The nanobody covers a patch of β-strands and adjoining loops on large ribosomal subunit protein bL21 from Desulfovibrionales. The patch mixes aliphatic side chains with accessible backbone groups and several charged residues. All structures and binding effects described here are computed, and none has been measured.

Target sequence: MRYAIVESGGKQYRMEEGLSLKVDRIQAEPGTDVILDKVLMVGGENEAKAGQPYLPEASVACEVLEHGRDKKIIVFRFLRRKDSRKKQGHRQEFTRVKVKSIQA

Starting nanobody: EVQLVESGGGLVQPGGSLTLSCAASGFTFSSYNMAWYRQAPGKKRELVAGITSVSRIRFMDSVKGRFTISRDNAKNSVYLQMNSLRAEDTAVYYCAAQPPDRVSRGPAEFYWGQGTLVTVSS

In silico complex, binder last:
């Protein structure tokens, strides 16, 4: 099965055509196809390509399915004792995408 | 204020050609991935072609070999050359700008133009 390792939002995801997965929030409406162009690697049964750091000819098209928030994150930042410029935890919004195609 | 202004739509015979243009303003055009979408009556909007900020190109399968896409960062413009047009290419075509990965906090959204109608009919 052909797959890609894709960077989005600073995280890496293993993507295969037809799969759905959660990624960090992508700013697009549900139903929109988006292009993910930070492809670190494409692999499969008879192929493997790795970028340094990205494969310049590779991209992945995904359909945005929905957005949401994770329920199980640690968000206890009600104590305002530290530098308020630091934000954490409560920014765990996600986007569920369906991988439509991998171009290598 | 962000603006995407499409032009070049019209009526054309099957087998004909059209060039769509999209002029952009109000954002850092060179850092955005640009794309053309289309929506035919009764159908969902679908990606037709995309061109990344580093000029990497993607097409939907049904238009490969018939359409080309290019961008001119100096003119803040993206172009879709459509050749060998077929009746099924009839749709409203929209220019869109996809925000770069890891945009700053706030409403960094897809930007959409108003659309330009392409009708392929004898």
């Amino acid at each position: 099965m052909r797959y890609a390792i894709v960077e989005s939002g600073g995280k890496q995801y293993r993507m295969e055509e037809g799969l759905s997965l959660k990624v960090d929030r992508i700013q697009a409406e549900p139903g929109t196809d988006v292009i993910l162009d930070k492809v670190l690697m494409v692999g499969g049964e008879n192929e493997a390509k790795a970028g340094q750091p990205y494969l310049p000819e590779a991209s992945v098209a995904c359909e945005v399915l929905e957005h949401g928030r994770d329920k199980k994150i640690i968000v206890f930042r009600f104590l305002r004792r530290k530098d308020s410029r630091k934000k954490q935890g409560h920014r765990q919004e996600f986007t569920r995408v369906k991988v439509k195609s991998i171009q290598a | 204020e962000v603006q995407l202004v499409e032009s070049g739509g019209g009526l054309v015979q099957p087998g004909g050609s059209l060039t769509l243009s999209c002029a952009a303003s109000g954002f850092t055009f060179s850092s955005y991935n640009m794309a053309w979408y289309r929506q035919a009556p009764g159908k969902k909007r679908e990606l037709v072609a995309g061109i990344t900020s580093v000029s990497r190109i993607r097409f939907m399968d049904s238009v490969k070999g018939r359409f080309t896409i290019s961008r001119d960062n100096a003119k803040n413009s993206v172009y879709l050359q459509m050749n060998s047009l077929r009746a099924e290419d009839t749709a409203v075509y929209y220019c869109a700008a996809q925000p770069p990965d890891r945009v700053s906090r706030g409403p960094a959204e897809f930007y959409w133009g108003q659309g330009t109608l392409v009708t392929v009919s004898s």

Numbering runs sequentially along each chain, without an antibody scheme. At the start, the binder's CDR3 lies against target residues 8–10 and parts of the stretch from Ala28 to Lys38. CDR2 reaches the target's Pro56–Ala61 region, Ile35, Ser101 and Gln103. In the binder's framework, Tyr37 and Leu47 meet the target strand around Asp33, and Lys44 forms a salt bridge with target Glu63. Every mutation is in the binder, and each mutant is compared with the parent, meaning the best design up to that point.

## Ser53Thr

Ser53Thr, in CDR2, is predicted to be neutral. Neither side chain makes a lasting contact with the target, so the added methyl group seems to have little to act on. The starting design remains the parent.

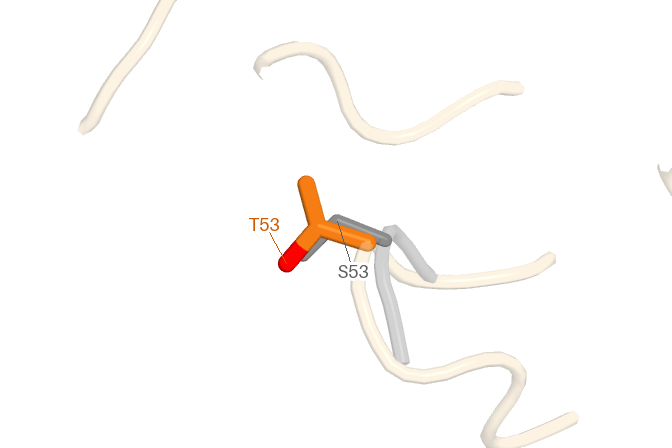
Ser53Thr, with the old side chain in gray and the new one in orange; target residues, blue in the close-ups, are too distant to appear here. Dashes in these pictures mark polar contacts in a single prediction; a bond that most other predictions lack is treated as absent in the text.

## Asp101Leu and Ala108Pro

With Asp101Leu and Ala108Pro together in CDR3, computed binding goes down. In the parent, Asp101 rests against target Ser8, hydrogen bonds to the backbone of target Gly9 and pairs with target Lys38, while Ala108 only grazes target Gln27. Leucine cannot make either polar interaction, and proline restricts the loop's backbone. The mutant cannot be placed reliably on the target, and either change could be responsible.

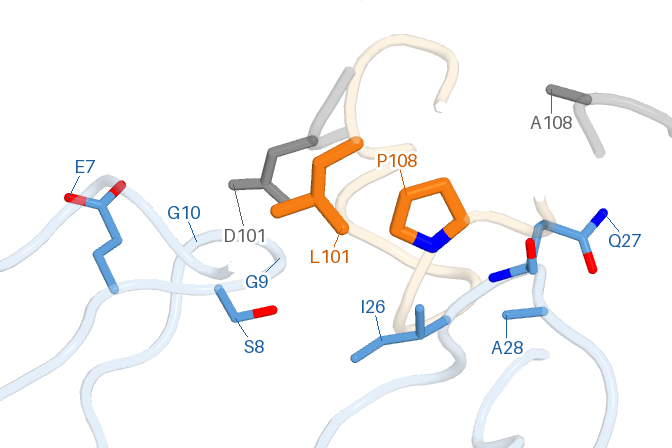
Asp101Leu and Ala108Pro laid onto the parent's pose, with target residues Glu7–Gly10 and Ile26–Ala28.

## Gln98Met

Gln98Met, in CDR3, is predicted to weaken binding. The glutamine lies against target Val34 and Ile35 and hydrogen bonds to the Ile35 backbone. Methionine has similar reach but no amide, so it probably leaves that backbone group without a partner. This is an inference from the parent, since the mutant's binding mode is uncertain.

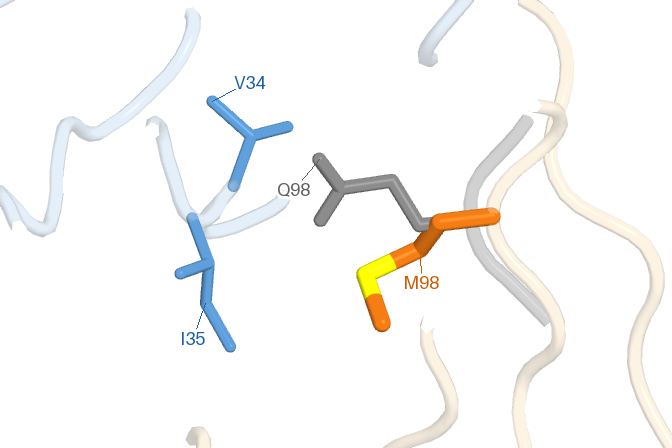
Gln98Met laid onto the parent's pose, beside target Val34 and Ile35.

## Asn33Thr

Computed binding goes up sharply with Asn33Thr, in CDR1. The asparagine brushes target Ile35 and Asp37, whereas the threonine brushes only Ile35. Elsewhere, binder Leu47 gains a hydrogen bond from its backbone to target Asp33, and binder Phe110 loses its packing against target Val34.

A compact, β-branched residue may sit more comfortably beside the isoleucine and let the framework settle, but such light contacts do not fully explain so large a gain. This mutant becomes the parent.

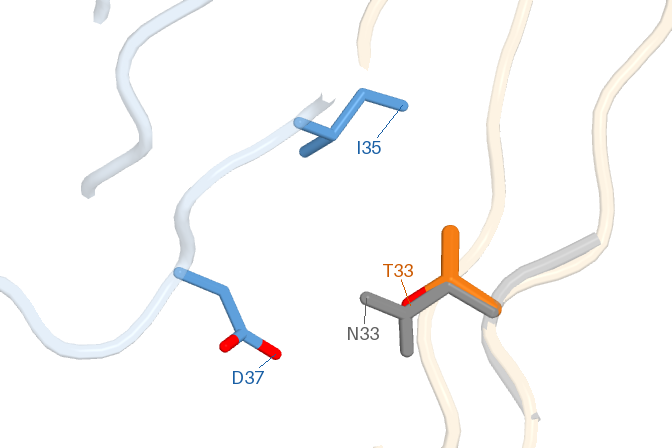
Asn33Thr with target Ile35 and Asp37.

## Arg58Tyr and Phe110Asn

Combining Arg58Tyr in CDR2 with Phe110Asn in CDR3 is predicted to be strongly deleterious. The parent's Arg58 stretches across target Ile35, Ala61 and Gln103, and hydrogen bonds to target Ser59 and Ser101. Its Phe110 covers target Ala28 and Thr32. Tyrosine cannot reproduce arginine's spread of hydrogen bond donors, and asparagine offers little nonpolar surface. No dependable model of the complex emerges, and the two effects cannot be separated.

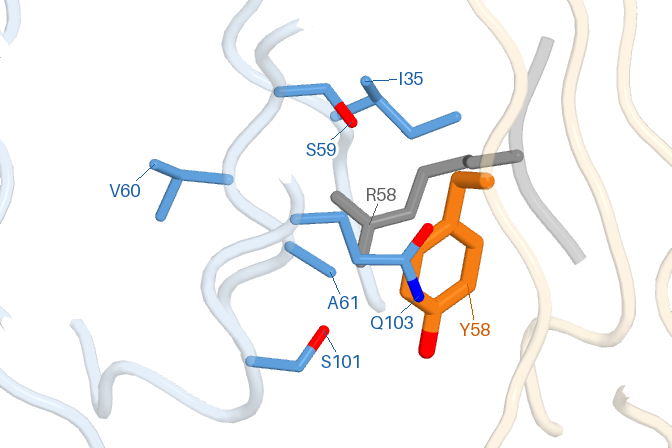
Arg58Tyr among target Ile35, Ser59, Ala61, Ser101 and Gln103.

## Asp101Trp and Phe110Gln

Asp101Trp with Phe110Gln is predicted to weaken binding greatly. Tryptophan puts a bulky, uncharged ring where the aspartate engages target Gly9 and Lys38. Glutamine puts a flexible polar group where the phenyl ring meets target Ala28 and Thr32. Disturbing both CDR3 sites plausibly explains the drop, though the mutant's position is too uncertain to assign new contacts.

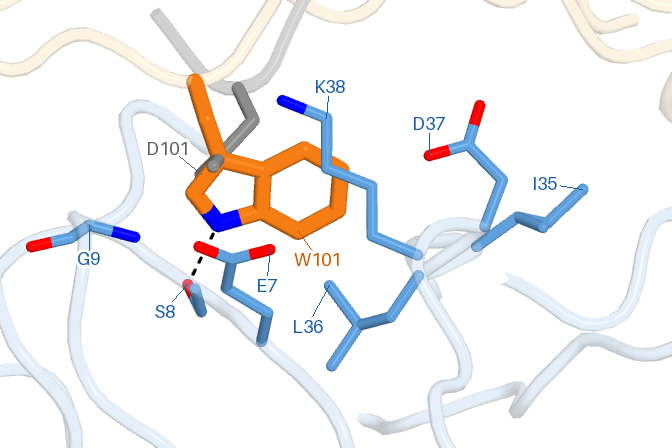
Asp101Trp with target Glu7–Gly9 and Ile35–Lys38.

## Arg56Ser

Arg56Ser, in CDR2, is predicted to strengthen binding. In the parent, the arginine lies along target Pro56, Glu57 and Ala58 and hydrogen bonds to the target backbone at Asp37, Leu55 and Pro56. Serine keeps only the bond to Pro56. Meanwhile, binder Phe110 regains target Val34, and binder Tyr37 stops packing against target Thr32.

A longer list of contacts is not always an advantage. Holding a long, charged side chain in place costs flexibility and hydration, and serine may secure a backbone bond more cheaply. Ser56 is carried forward alongside Thr33.

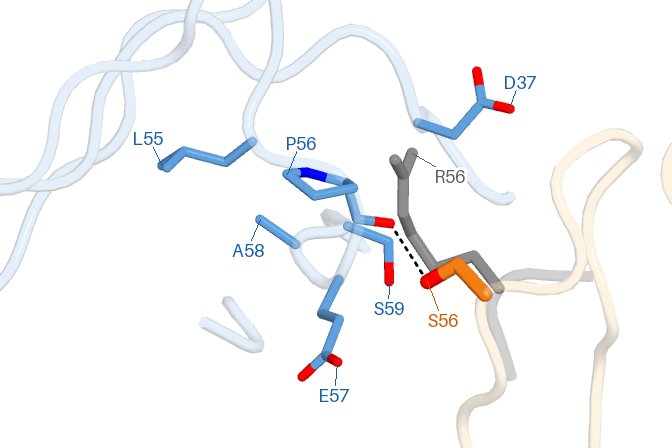
Arg56Ser beside target Asp37 and Leu55–Ser59.

## Phe110Glu

Computed binding goes down steeply with Phe110Glu. The phenyl ring spans target Ala28, Thr32 and Val34, while glutamate holds only Ala28, and its charge is probably a poor match for this largely nonpolar spot. The effect extends along CDR3, where Asp101 loses its bonds to target Gly9 and Lys38. New contacts from binder Thr33 to target Asp37 and from binder Val103 to target Gly9 do not compensate.

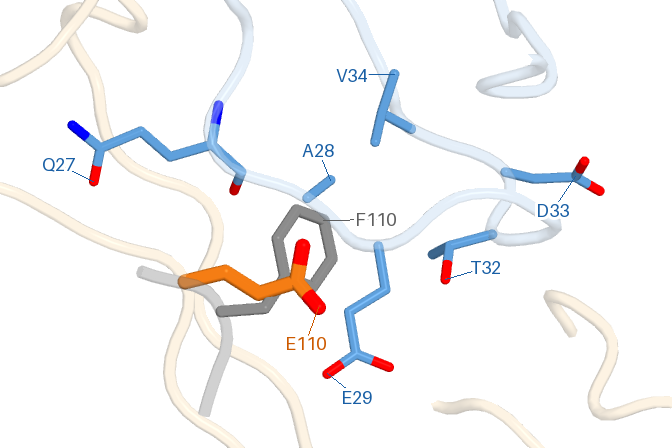
Phe110Glu with target Gln27–Glu29 and Thr32–Val34.

## Arg58Tyr and Phe110Glu

The pairing of Arg58Tyr and Phe110Glu is predicted to be highly deleterious. The tyrosine still lies against target Ile35, Ala61 and Gln103, but the hydrogen bonds to target Ser59 and Ser101 are gone. The glutamate merely skims target Gln27 and Ala28. Binder Ile57 also loses its backbone bond to target Gln103, and binder Gln98 its packing against target Ile35. Phe110Glu is very costly alone, so the tyrosine's share is unclear.

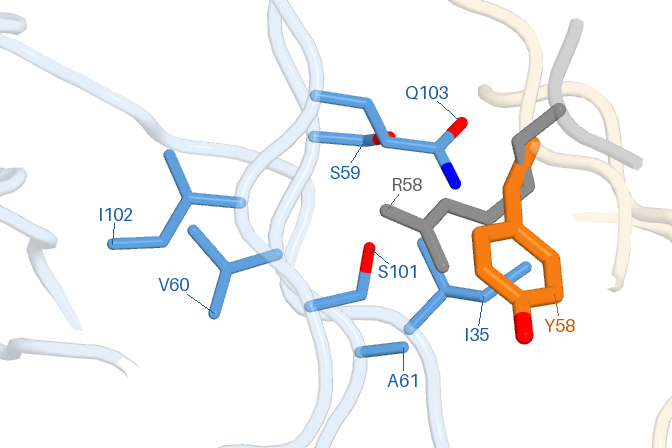
Arg58Tyr with target Ile35, Ser59–Ala61 and Ser101–Gln103.

## Phe110Leu

Phe110Leu is predicted to weaken binding substantially. Leucine stays near target Ala28, Thr32 and Val34 but makes only glancing contact. Binder Gln98 loses its packing against target Val34 and binder Ser56 its bond to target Pro56, although some new packing appears elsewhere. Hydrophobicity alone therefore seems insufficient, and the breadth of the flat ring probably matters. The parent keeps Phe110.

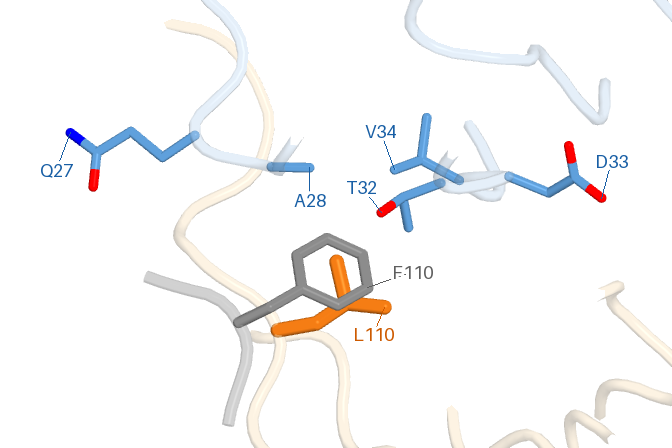
Phe110Leu with target Gln27, Ala28 and Thr32–Val34.

## Ile57Leu

Computed binding is essentially unchanged by Ile57Leu, in CDR2. Both residues hydrogen bond to target Gln103 through their own backbone, an interaction that swapping one side chain isomer for another would be expected to preserve. The mutation is not kept.

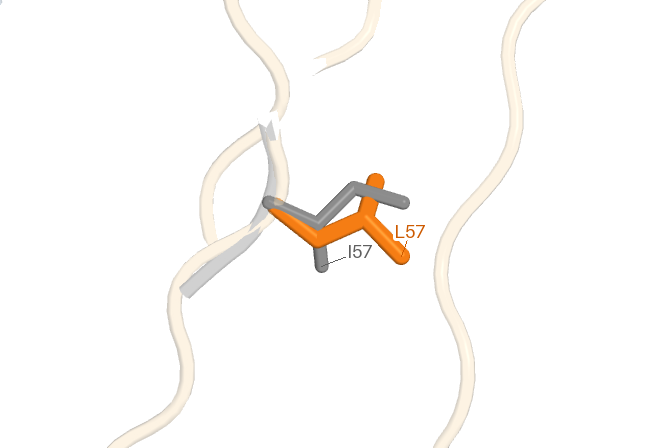
Ile57Leu, with no target residue near enough to be drawn.

## Ser53Thr and Ile57Thr

Together, Ser53Thr and Ile57Thr are predicted to be beneficial. Binder Thr53 has no steady contact with the target, and binder Thr57 retains the backbone bond to target Gln103. Binder Thr52 stops packing against target Asp37, and none of this explains the gain.

Ser53Thr alone is neutral in the starting design, which hints at position 57 or the combination, perhaps acting through the shape of CDR2. Ile57Thr is not tested alone, however. Both mutations enter the parent.

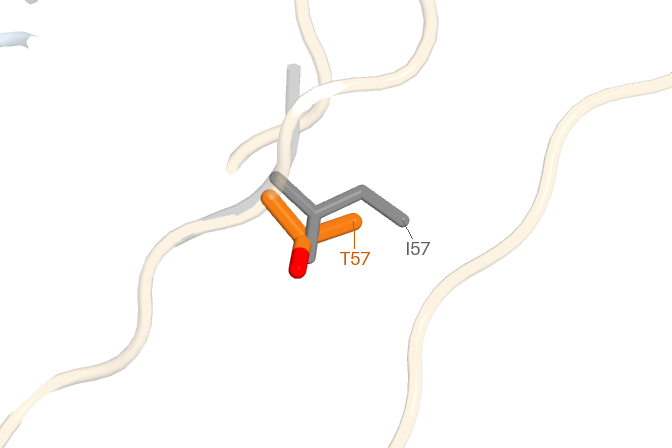
Ile57Thr, with no target residue close enough to show.

## Arg58Tyr and Asp101Leu

With Arg58Tyr and Asp101Leu, computed binding goes down by a wide margin. The pair removes the guanidinium group that bonds to target Ser59 and Ser101, along with the carboxylate that engages target Gly9 and Lys38. Losing polar anchors in both CDR2 and CDR3 is a likely cause, but the mutant has no trustworthy bound arrangement to inspect.

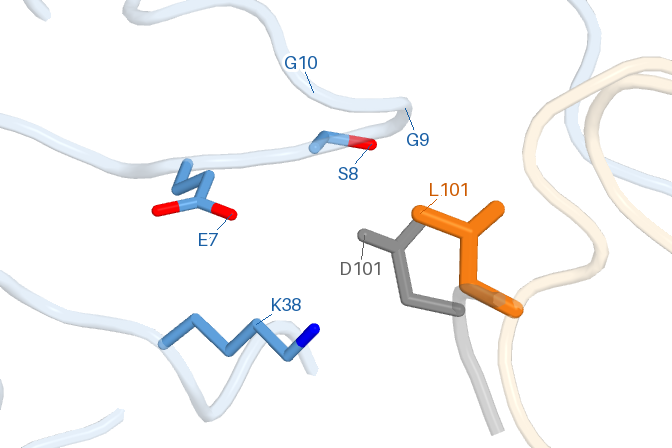
Asp101Leu laid onto the parent's pose, with target Glu7–Gly10 and Lys38.

## Asp101Ala

Asp101Ala is predicted to weaken binding severely. Alanine barely reaches target Lys38, giving up the salt bridge, the hydrogen bond to target Gly9 and the packing against target Ser8. It also removes a negative charge close to target Glu7, but any relief from that repulsion appears to be outweighed. Because this mutation comes alone and adds no bulk, it points to the value of the aspartate's own interactions.

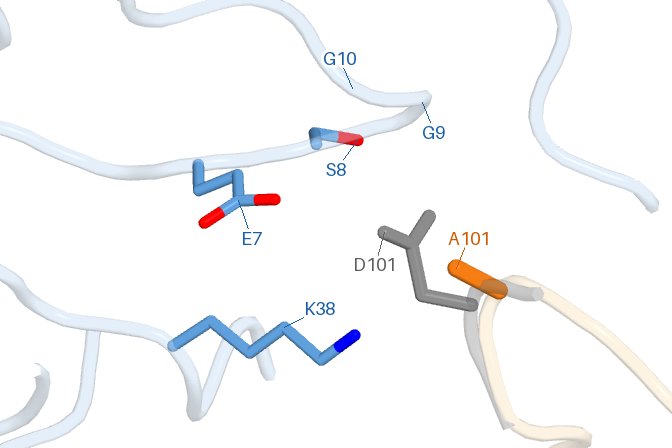
Asp101Ala beside target Glu7–Gly10 and Lys38.

## Arg58Tyr and Phe110Tyr

A large drop in computed binding follows Arg58Tyr with Phe110Tyr. Binder Tyr58 touches target Ala61 and Gln103, but loses target Ile35 and the bonds to both serines. Binder Tyr110 keeps target Ala28 and Val34 while trading Thr32 for Gln27. The backbone bond to target Gln103 moves from binder Thr57 to Phe59, suggesting that CDR2 shifts. This pair cannot show whether Tyr110 would be tolerated alone.

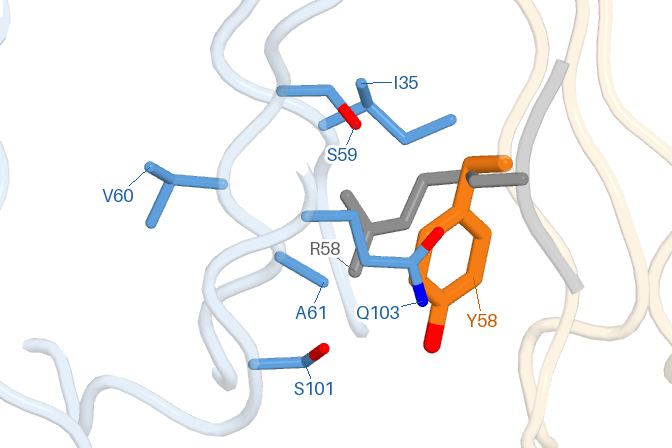
Arg58Tyr beside target Ile35, Ser59–Ala61, Ser101 and Gln103.

## Gln98Glu

Gln98Glu is predicted to be strongly deleterious. Glutamate has nearly the shape of glutamine but lacks the amide's hydrogen bond donor. If the parent's amide donates to the backbone carbonyl of target Ile35, a carboxylate would break that bond and put a charge against target Val34 and Ile35. The mutant cannot be positioned with confidence, but a need for that donor also fits Gln98Met.

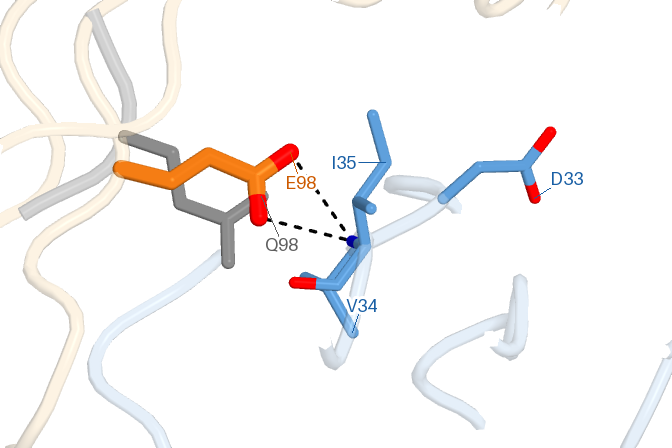
Gln98Glu with target Asp33, Val34 and Ile35.

## Arg58Phe

Computed binding goes down with Arg58Phe. The ring lies against target Ala61, Ser101 and Gln103, but it no longer packs against target Ile35 and cannot hydrogen bond to the serines. The backbone bond to target Gln103 again passes from binder Thr57 to Phe59, and binder Ser56 loses its bond to the backbone of target Glu57. Aromatic packing seems to replace only part of what arginine provides, and the parent stays unchanged.

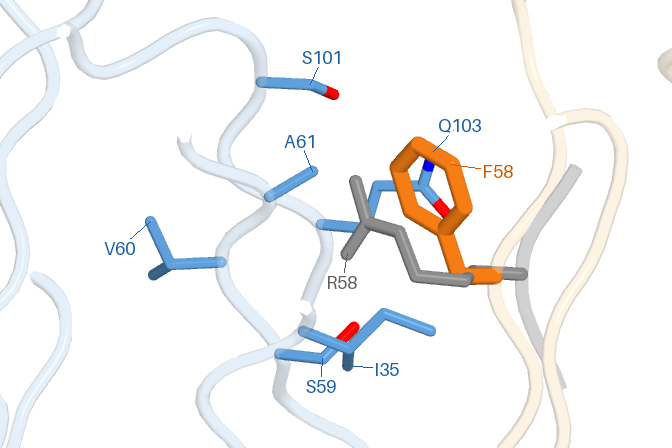
Arg58Phe among target Ile35, Ser59–Ala61, Ser101 and Gln103.

## The resulting design

The best design carries Asn33Thr, Ser53Thr, Arg56Ser and Ile57Thr. Its predicted binding is far stronger than that of the starting nanobody, and its interface is modelled with confidence.

Final nanobody: EVQLVESGGGLVQPGGSLTLSCAASGFTFSSYTMAWYRQAPGKKRELVAGITTVSSTRFMDSVKGRFTISRDNAKNSVYLQMNSLRAEDTAVYYCAAQPPDRVSRGPAEFYWGQGTLVTVSS

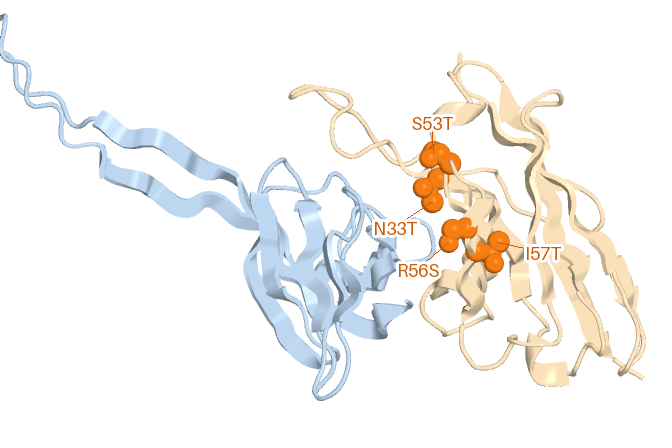
The final complex, with the target in pale blue, the binder in pale orange and the side chains that differ from the start as orange spheres.

The predictions favor a binder anchored by four side chains. Arginine at 58 combines packing across target Ile35, Ala61 and Gln103 with hydrogen bonds to target Ser59 and Ser101. Glutamine at 98 offers a neutral amide to the backbone of target Ile35. Aspartate at 101 links target Gly9 and Lys38, and phenylalanine at 110 spreads a broad nonpolar face over target Ala28, Thr32 and Val34. The binder's framework adds contacts through Tyr37, Lys44, Leu47 and Trp112, although no mutant tests their importance.

Around those anchors, the predictions favor small hydroxyl-bearing residues: threonine at 33 beside target Ile35, serine at 56 against the backbone of the target's Pro56–Glu57 loop, and the threonine pair at 53 and 57. They argue against an aromatic ring at 58, loss of the amide at 98, loss of the carboxylate at 101, and a charged or smaller side chain at 110.